# Tuning a minibinder against a Scandinavium iron-sulfur protein

The target is a 2Fe-2S iron-sulfur cluster-binding protein from Scandinavium, or possibly one domain of it.

Target sequence: MMNTIIYKLASGQEMRASAGAGVSLMQAAIQHGVPGVVGECGGSASCGTCHLYIEQGGDGFPAPDEMELGMLEFTAAALKAESRLGCQCILQEEMPLIIVQVPDTQV

Starting binder: NMQQKIRPLMEKVVKLRRLRRMLRNGEGGDPRKIAKEAFALMLDQRAILNILIREVRQQMHHQHQQQQQQRRDYANLKLLQRIKAKIERLIAAQ

The predicted pose of the binder on its target:
Amino acid sequence: MMNTIIYKLASGQEMRASAGAGVSLMQAAIQHGVPGVVGECGGSASCGTCHLYIEQGGDGFPAPDEMELGMLEFTAAALKAESRLGCQCILQEEMPLIIVQVPDTQV
Amino acid sequence: NMQQKIRPLMEKVVKLRRLRRMLRNGEGGDPRKIAKEAFALMLDQRAILNILIREVRQQMHHQHQQQQQQRRDYANLKLLQRIKAKIERLIAAQ
């Protein structure tokens, strides 16, 4: 089953992605060529370059653990209540539409 | 690689976050002991950050290589600088 994700860019452009369970929001963005999602650390939550604002559908992901919360304090773009590290947001089966705002910078 | 060195630093960041939360909430026993432990941890993190920032800067100086490597070094430097800025503020507040 494929989930639908809308990546809203800082430019105002929207990009639609489709990805199955087990794929992270970071990985789906990279696979669909979404600019502004970097993932330099390959998903280990130690680089902070996969910061996303999850505007809709974020309740479907596990709550961030202490390592993710600690790294989120140091991402280049401002921390918001909807901030997550995209590499930690693993898609599940049959999720509602997910809408994500890509921050204007990762460094 | 630098990411392998940043990971242990982030574990210390998480520990400091927990100690500061315990102080805010009045939890975890003797607040004087917890504050002393937190301050020692701040100093430890500052020492580590100084070392890592120096290493990244040296790597950037020696590596006039591929654009992607320069991006990784720059991202690491900026992350470490943001962490250090917070640690310096916390130390100064003591």

All structures here are computed, so every effect on binding is a prediction rather than a measurement.

## Design 1: positions 8, 17 and 72

The binder changes P to K at position 8, R to L at position 17 and R to Q at position 72. P8, in helix 1, has no stable contact. Nearby R17 lies against target L69 and G70 and forms a salt bridge with E73, while R72, in helix 3, rests on target E40.

This variant's affinity is estimated to be higher than the starting binder's, and it becomes the parent sequence. L17 only grazes target G70 and E73, and neither K8 nor Q72 holds a contact. Binder M10 gains contact with target F74 as binder R82 loses it. Removing proline may steady helix 1, but no single mutation can be credited.

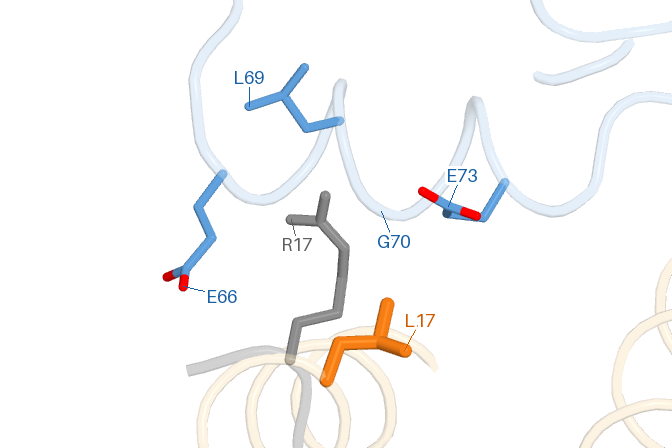
R to L at position 17 near target E66, L69, G70 and E73, with the old side chain in gray, the new one in orange and target residues in blue. In every panel, a dashed line is a polar contact in that particular model; the discussion ignores those that don't recur across predictions.

## Design 2: position 18

Next comes R to Y at position 18, where the helix 1 arginine makes a salt bridge with target E66.

The mutation is classed as affinity-reducing in the prediction and is dropped. Y18 finds no lasting partner, probably because a neutral ring cannot replace the charge pairing.

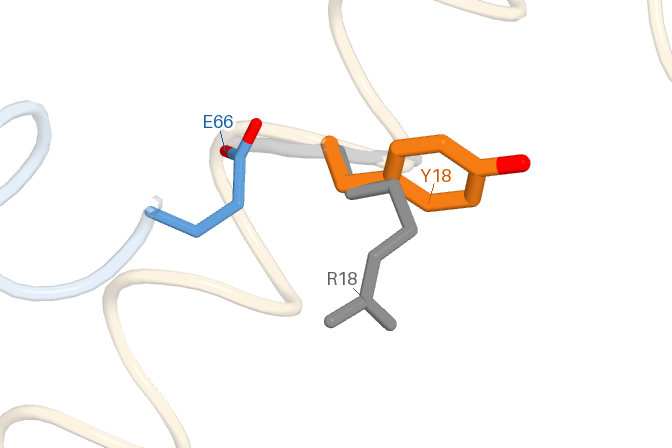
R to Y at position 18, shown with target E66.

## Design 3: positions 3, 7 and 40

This design combines Q to N at position 3, R to K at position 7 and A to K at position 40. Binder Q3 hydrogen-bonds to target S46, R7 brushes target S44 and M67, and A40, in helix 2, has no regular contact.

Predicted binding is diminished, so the parent sequence stays. N3 only skims target S46, K7 skims S46 and M67, and K40 engages nothing. Asparagine may be too short to keep the hydrogen bond, though its effect is not isolated.

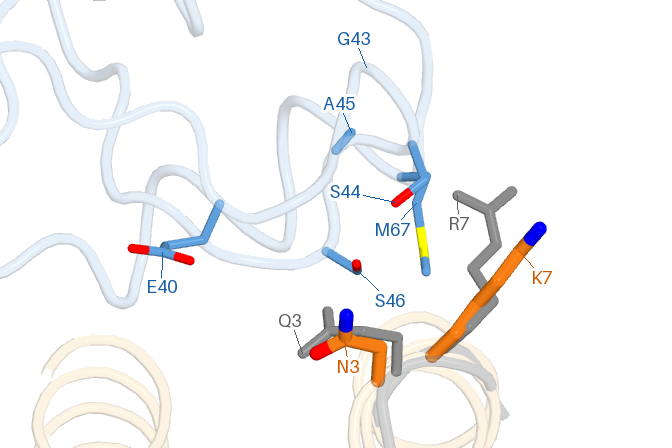
Q to N at position 3 and R to K at position 7, near target S44, S46 and M67.

## Design 4: position 75

The mutation is A to F at position 75, in helix 3. The alanine makes glancing contact with target T49 and V107.

With phenylalanine here, modeled binding is roughly preserved, and the parent sequence keeps its alanine. The ring settles against target V38, E40, T49 and V107, so there appears to be room for it, but the extra contact brings no clear gain.

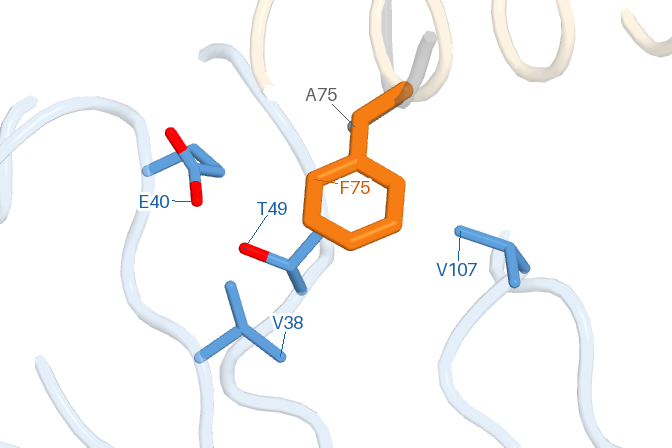
A to F at position 75, among target V38, E40, T49 and V107.

## Design 5: position 6

Here the binder takes I to W at position 6. This helix 1 isoleucine lightly touches S46, in a target loop.

Estimated affinity falls far below that of the parent sequence, and the mutation is discarded. The variant has no reliable placement on the target, so its contacts cannot be read. Tryptophan may be too large to sit beside the loop.

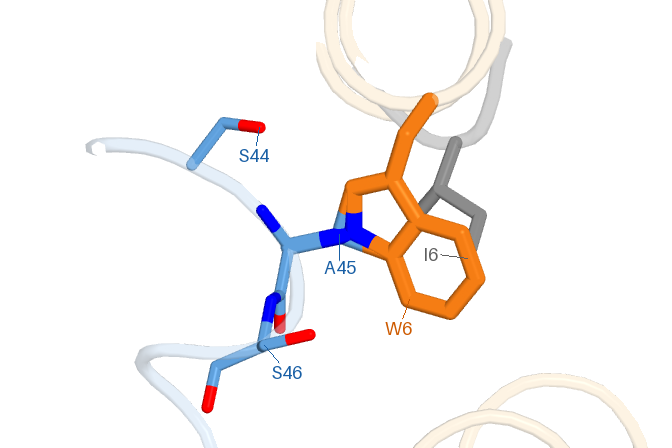
I to W at position 6, beside target S44, A45 and S46.

## Design 6: position 3

This design makes one mutation, Q to I at position 3, where glutamine hydrogen-bonds to target S46.

The prediction classes it as affinity-reducing, and Q3 stays. Isoleucine merely brushes target S44 and S46, and its side chain cannot hydrogen-bond. Together with the asparagine in design 3, this suggests that both reach and polarity matter here.

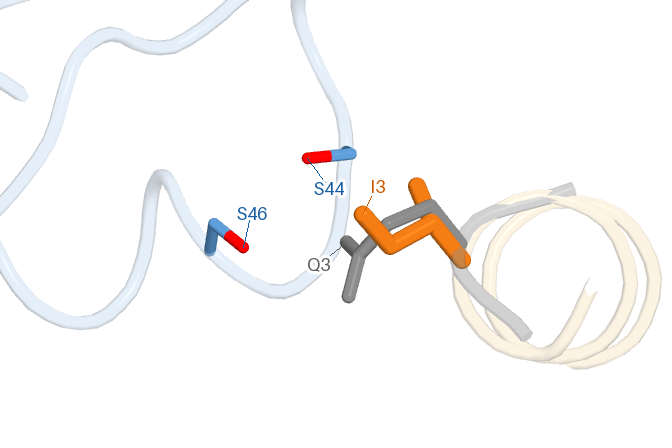
Q to I at position 3, with target S44 and S46.

## Design 7: position 79

Now we examine L to D at position 79. This helix 3 leucine nestles against target M71 and F74.

Predicted binding is greatly diminished, so the leucine is retained. The modeled complex is too uncertain to assign contacts. A short, charged side chain is probably costly to bury against methionine and phenylalanine.

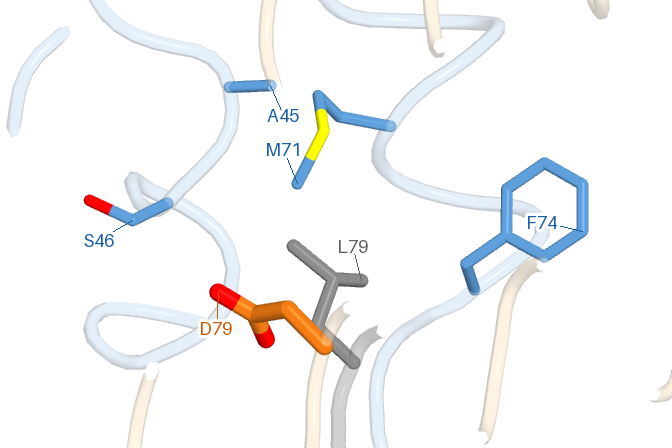
L to D at position 79, overlaid on the parent sequence's pose near target S46, M71 and F74.

## Design 8: position 45

The mutation is Q to L at position 45, a helix 2 site with no persistent target contact.

If the binder takes on this leucine, its engagement with the target is expected to be enhanced, and the variant becomes the parent sequence. L45 also makes no lasting contact, so the interface does not explain the gain. Leucine suits helices and might stabilize the binder's own fold.

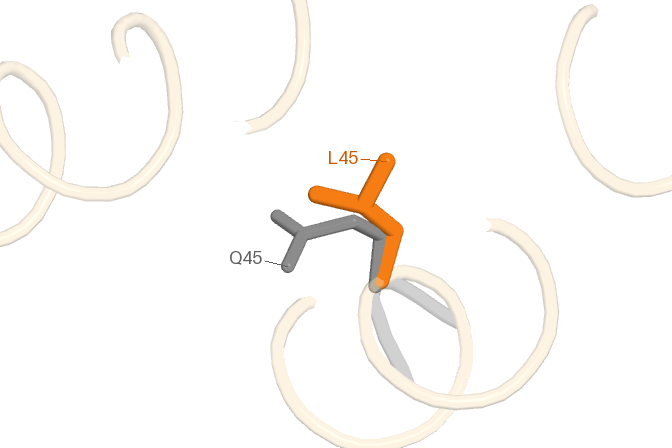
Q to L at position 45, with no target residue near enough to draw.

## Design 9: positions 7, 72 and 79

This design brings R to L at position 7, Q to R at position 72 and L to F at position 79. In the current parent sequence, R7 grazes target S44, S46 and M67, Q72 leans on target E40, and L79 fits against target C47, M71 and F74.

The variant's affinity is estimated to be much lower, and none of the mutations is kept. L7 lies against target S46, and R72 stays on E40. F79 retains target M71 and F74 but loses C47. The ring may fit less well than leucine, although the other mutations could also be responsible.

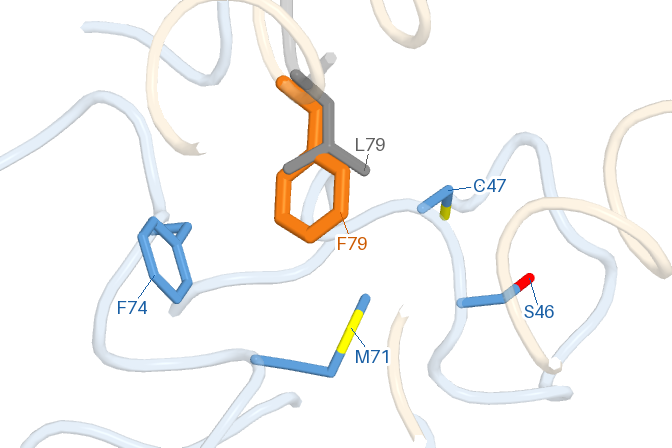
L to F at position 79, with target S46, C47, M71 and F74.

## Design 10: position 21

Next is R to E at position 21. In the parent sequence, this helix 1 arginine forms a salt bridge with target E66.

The computed verdict is strongly affinity-reducing, so R21 remains. E21 has no stable contact. Reversing the charge removes the salt bridge and probably adds repulsion from the target's glutamate.

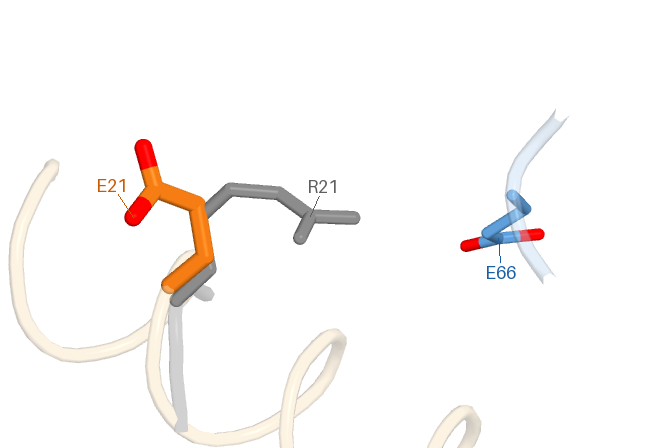
R to E at position 21, shown with target E66.

## Design 11: positions 21, 79 and 86

Here we examine R to Y at position 21, L to A at position 79 and K to R at position 86. Binder R21 pairs with target E66, L79 contacts target C47, M71 and F74, and K86, in helix 3, lies along target F74.

Modeled binding drops sharply, and the parent sequence is unchanged. Y21 and A79 lose their predecessors' contacts. R86 keeps target F74 and adds a salt bridge to E73 and a hydrogen bond to its backbone. Those additions seem unable to offset the losses, but the mutations cannot be judged separately.

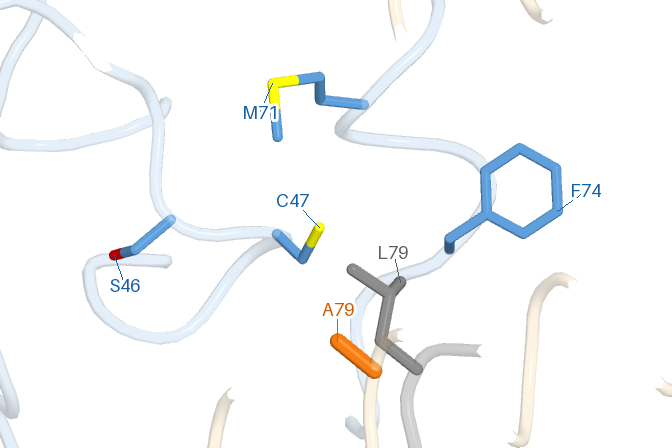
L to A at position 79, with target S46, C47, M71 and F74.

## Design 12: position 59

The binder takes Q to R at position 59, in helix 2, where glutamine has no consistent contact with the target.

Engagement is predicted to improve, making this the parent sequence. R59 forms no direct contact that would account for the gain. Added positive charge might help at a distance, since the target's binding surface is rich in glutamate.

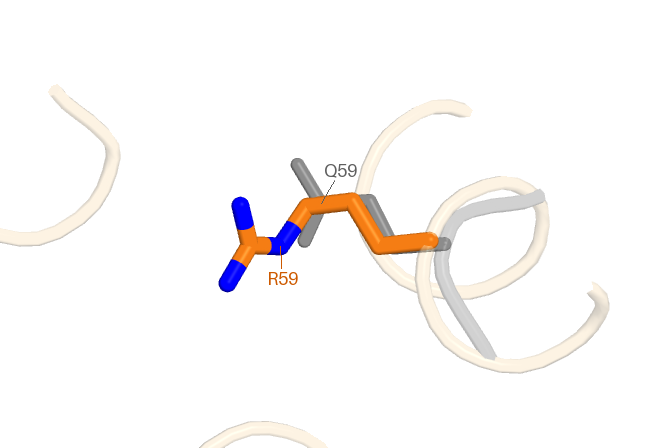
Q to R at position 59, with no target residue close enough to show.

## Design 13: position 14

The mutation is V to A at position 14. This helix 1 valine sits against E66 and M67 on a target helix.

Estimated affinity is lower than that of the parent sequence, so valine stays. A14 still touches target E66 but no longer reaches M67, which likely weakens the hydrophobic fit. Elsewhere, binder R7 gains a hydrogen bond to the backbone of target S44, and binder Q3 loses contact with target C41.

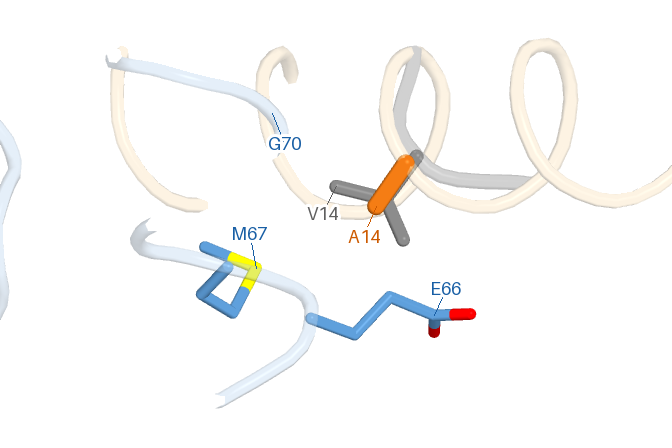
V to A at position 14, beside target E66, M67 and G70.

## Design 14: positions 6, 18 and 82

This design joins I to R at position 6, R to L at position 18 and R to Y at position 82. Binder I6 rests on target S46, and R18 pairs with target E66. R82, in helix 3, hydrogen-bonds to the backbone of target F74 and touches A76.

The set is predicted to be strongly affinity-reducing and is dropped. No dependable bound arrangement emerges. Positions 6 and 18 have each fared poorly when mutated alone, so the loss cannot be pinned on Y82.

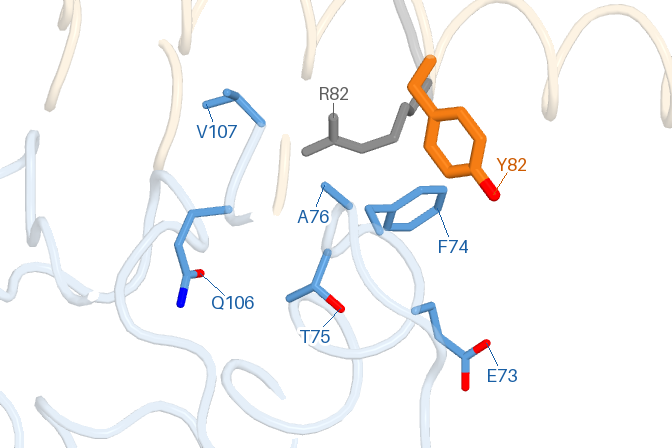
R to Y at position 82, superimposed on the parent sequence's pose near target E73, F74 and A76.

## Design 15: position 75

Here we examine A to L at position 75, where alanine now skims target E40, T49 and V107.

Predicted binding is diminished, and alanine is retained. Leucine makes fuller contact with the same residues, so the contacts alone do not explain the decline. Since phenylalanine is roughly neutral on an earlier parent sequence, side-chain shape may matter more than size.

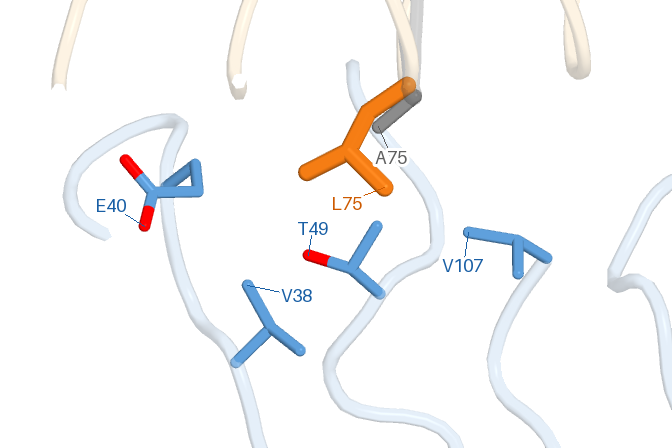
A to L at position 75, among target V38, E40, T49 and V107.

## Design 16: positions 14, 68 and 74

The mutations are V to P at position 14, Q to K at position 68 and Y to V at position 74. Binder V14 contacts target E66 and M67. In helix 3, Q68 brushes target E40 and Y74 leans on target V107.

With these mutations, engagement is expected to be severely impaired, so the parent sequence stands. The binder's position on the target becomes uncertain. Proline could distort helix 1, and shrinking Y74 could cost its contact, but neither effect is isolated.

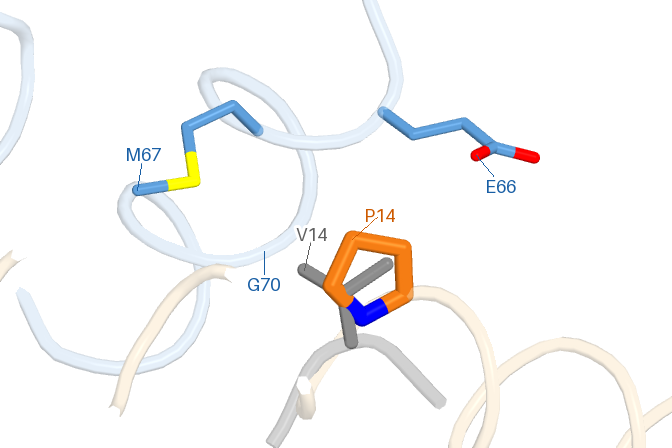
V to P at position 14, near target E66, M67 and G70.

## Design 17: position 18

This design makes R to F at position 18, replacing an arginine that forms a salt bridge with target E66.

Affinity is estimated to be far below that of the parent sequence, and R18 is kept. F18 holds no contact, although binder M10 picks up target G70. As with tyrosine and leucine here, the missing positive charge is a likely cost.

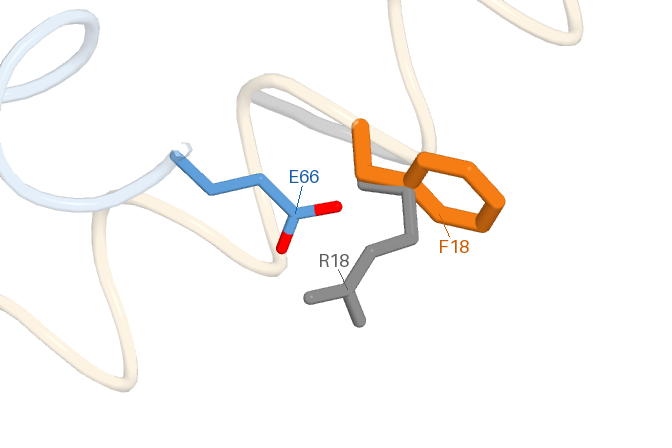
R to F at position 18, shown with target E66.

## Design 18: position 79

The mutation is L to N at position 79, where leucine currently lies against target C47 and M71.

It is classed as strongly affinity-reducing in the prediction and is discarded. No trustworthy binding geometry is found. Asparagine is neutral, so charge is probably not the whole problem with aspartate in design 7. The site seems to need a nonpolar side chain of leucine's size and shape.

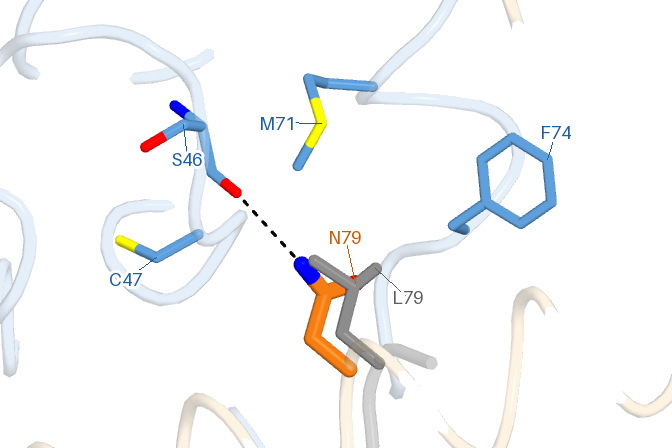
L to N at position 79, with target S46, C47, M71 and F74.

## Design 19: positions 3, 18 and 83

Here we examine Q to S at position 3, R to Y at position 18 and I to L at position 83. Binder Q3 touches target C41, R18 pairs with target E66, and I83, in helix 3, presses against target F74.

Modeled binding is greatly diminished, leaving the parent sequence in place. S3 only grazes target S46, Y18 has no stable partner, and L83 maintains contact with F74. The Y18 mutation is unfavorable alone in design 2 and likely contributes, while the shares of the others are unknown.

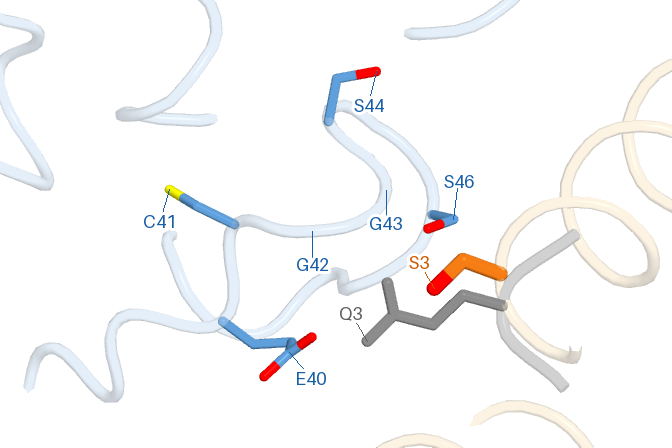
Q to S at position 3, near target C41, S44 and S46.

## What the predictions favor

The best sequence overall is design 12: NMQQKIRKLMEKVVKLLRLRRMLRNGEGGDPRKIAKEAFALMLDLRAILNILIREVRQRMHHQHQQQQQQRQDYANLKLLQRIKAKIERLIAAQ

It carries K8, L17, L45, R59 and Q72. Its predicted binding is far better than the starting binder's, and its interface is modeled with confidence.

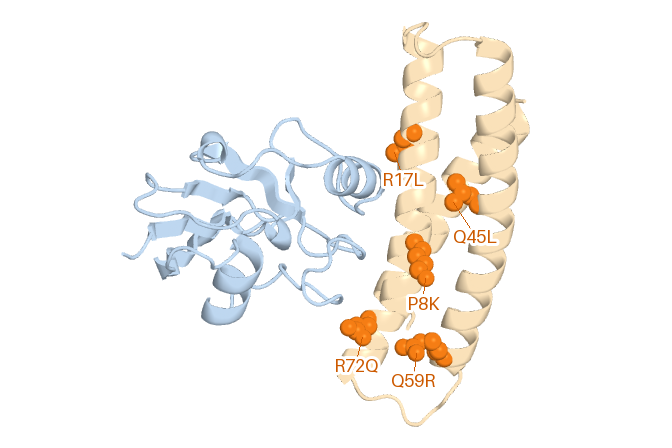
The final complex, with the target in pale blue, the binder in pale orange and side chains that differ from the start as orange spheres.

The predictions favor nonpolar side chains against target M67, M71 and F74, supplied by binder M10, V13, V14, L79 and I83. Leucine is preferred at position 79, where every design with a replacement fares far worse. Valine is preferred to alanine at position 14.

Around that core, they favor positive charge facing the target's glutamates. Binder R18 pairs with target E66, and R71 with target E40. R21 is also worth keeping, although its salt bridge is absent from the final model.

The target's loops appear to suit a long polar glutamine at binder position 3 and a compact isoleucine at position 6. Binder Y74 covers target V107, and R82 hydrogen-bonds to the backbone of target F74, though neither is tested alone.

The predictions argue against polar residues at position 79, neutral replacements at 18, a negative charge at 21 and tryptophan at 6. Extra bulk at 75 earns nothing, while leucine at 45 and arginine at 59 are favored without any steady contact with the target.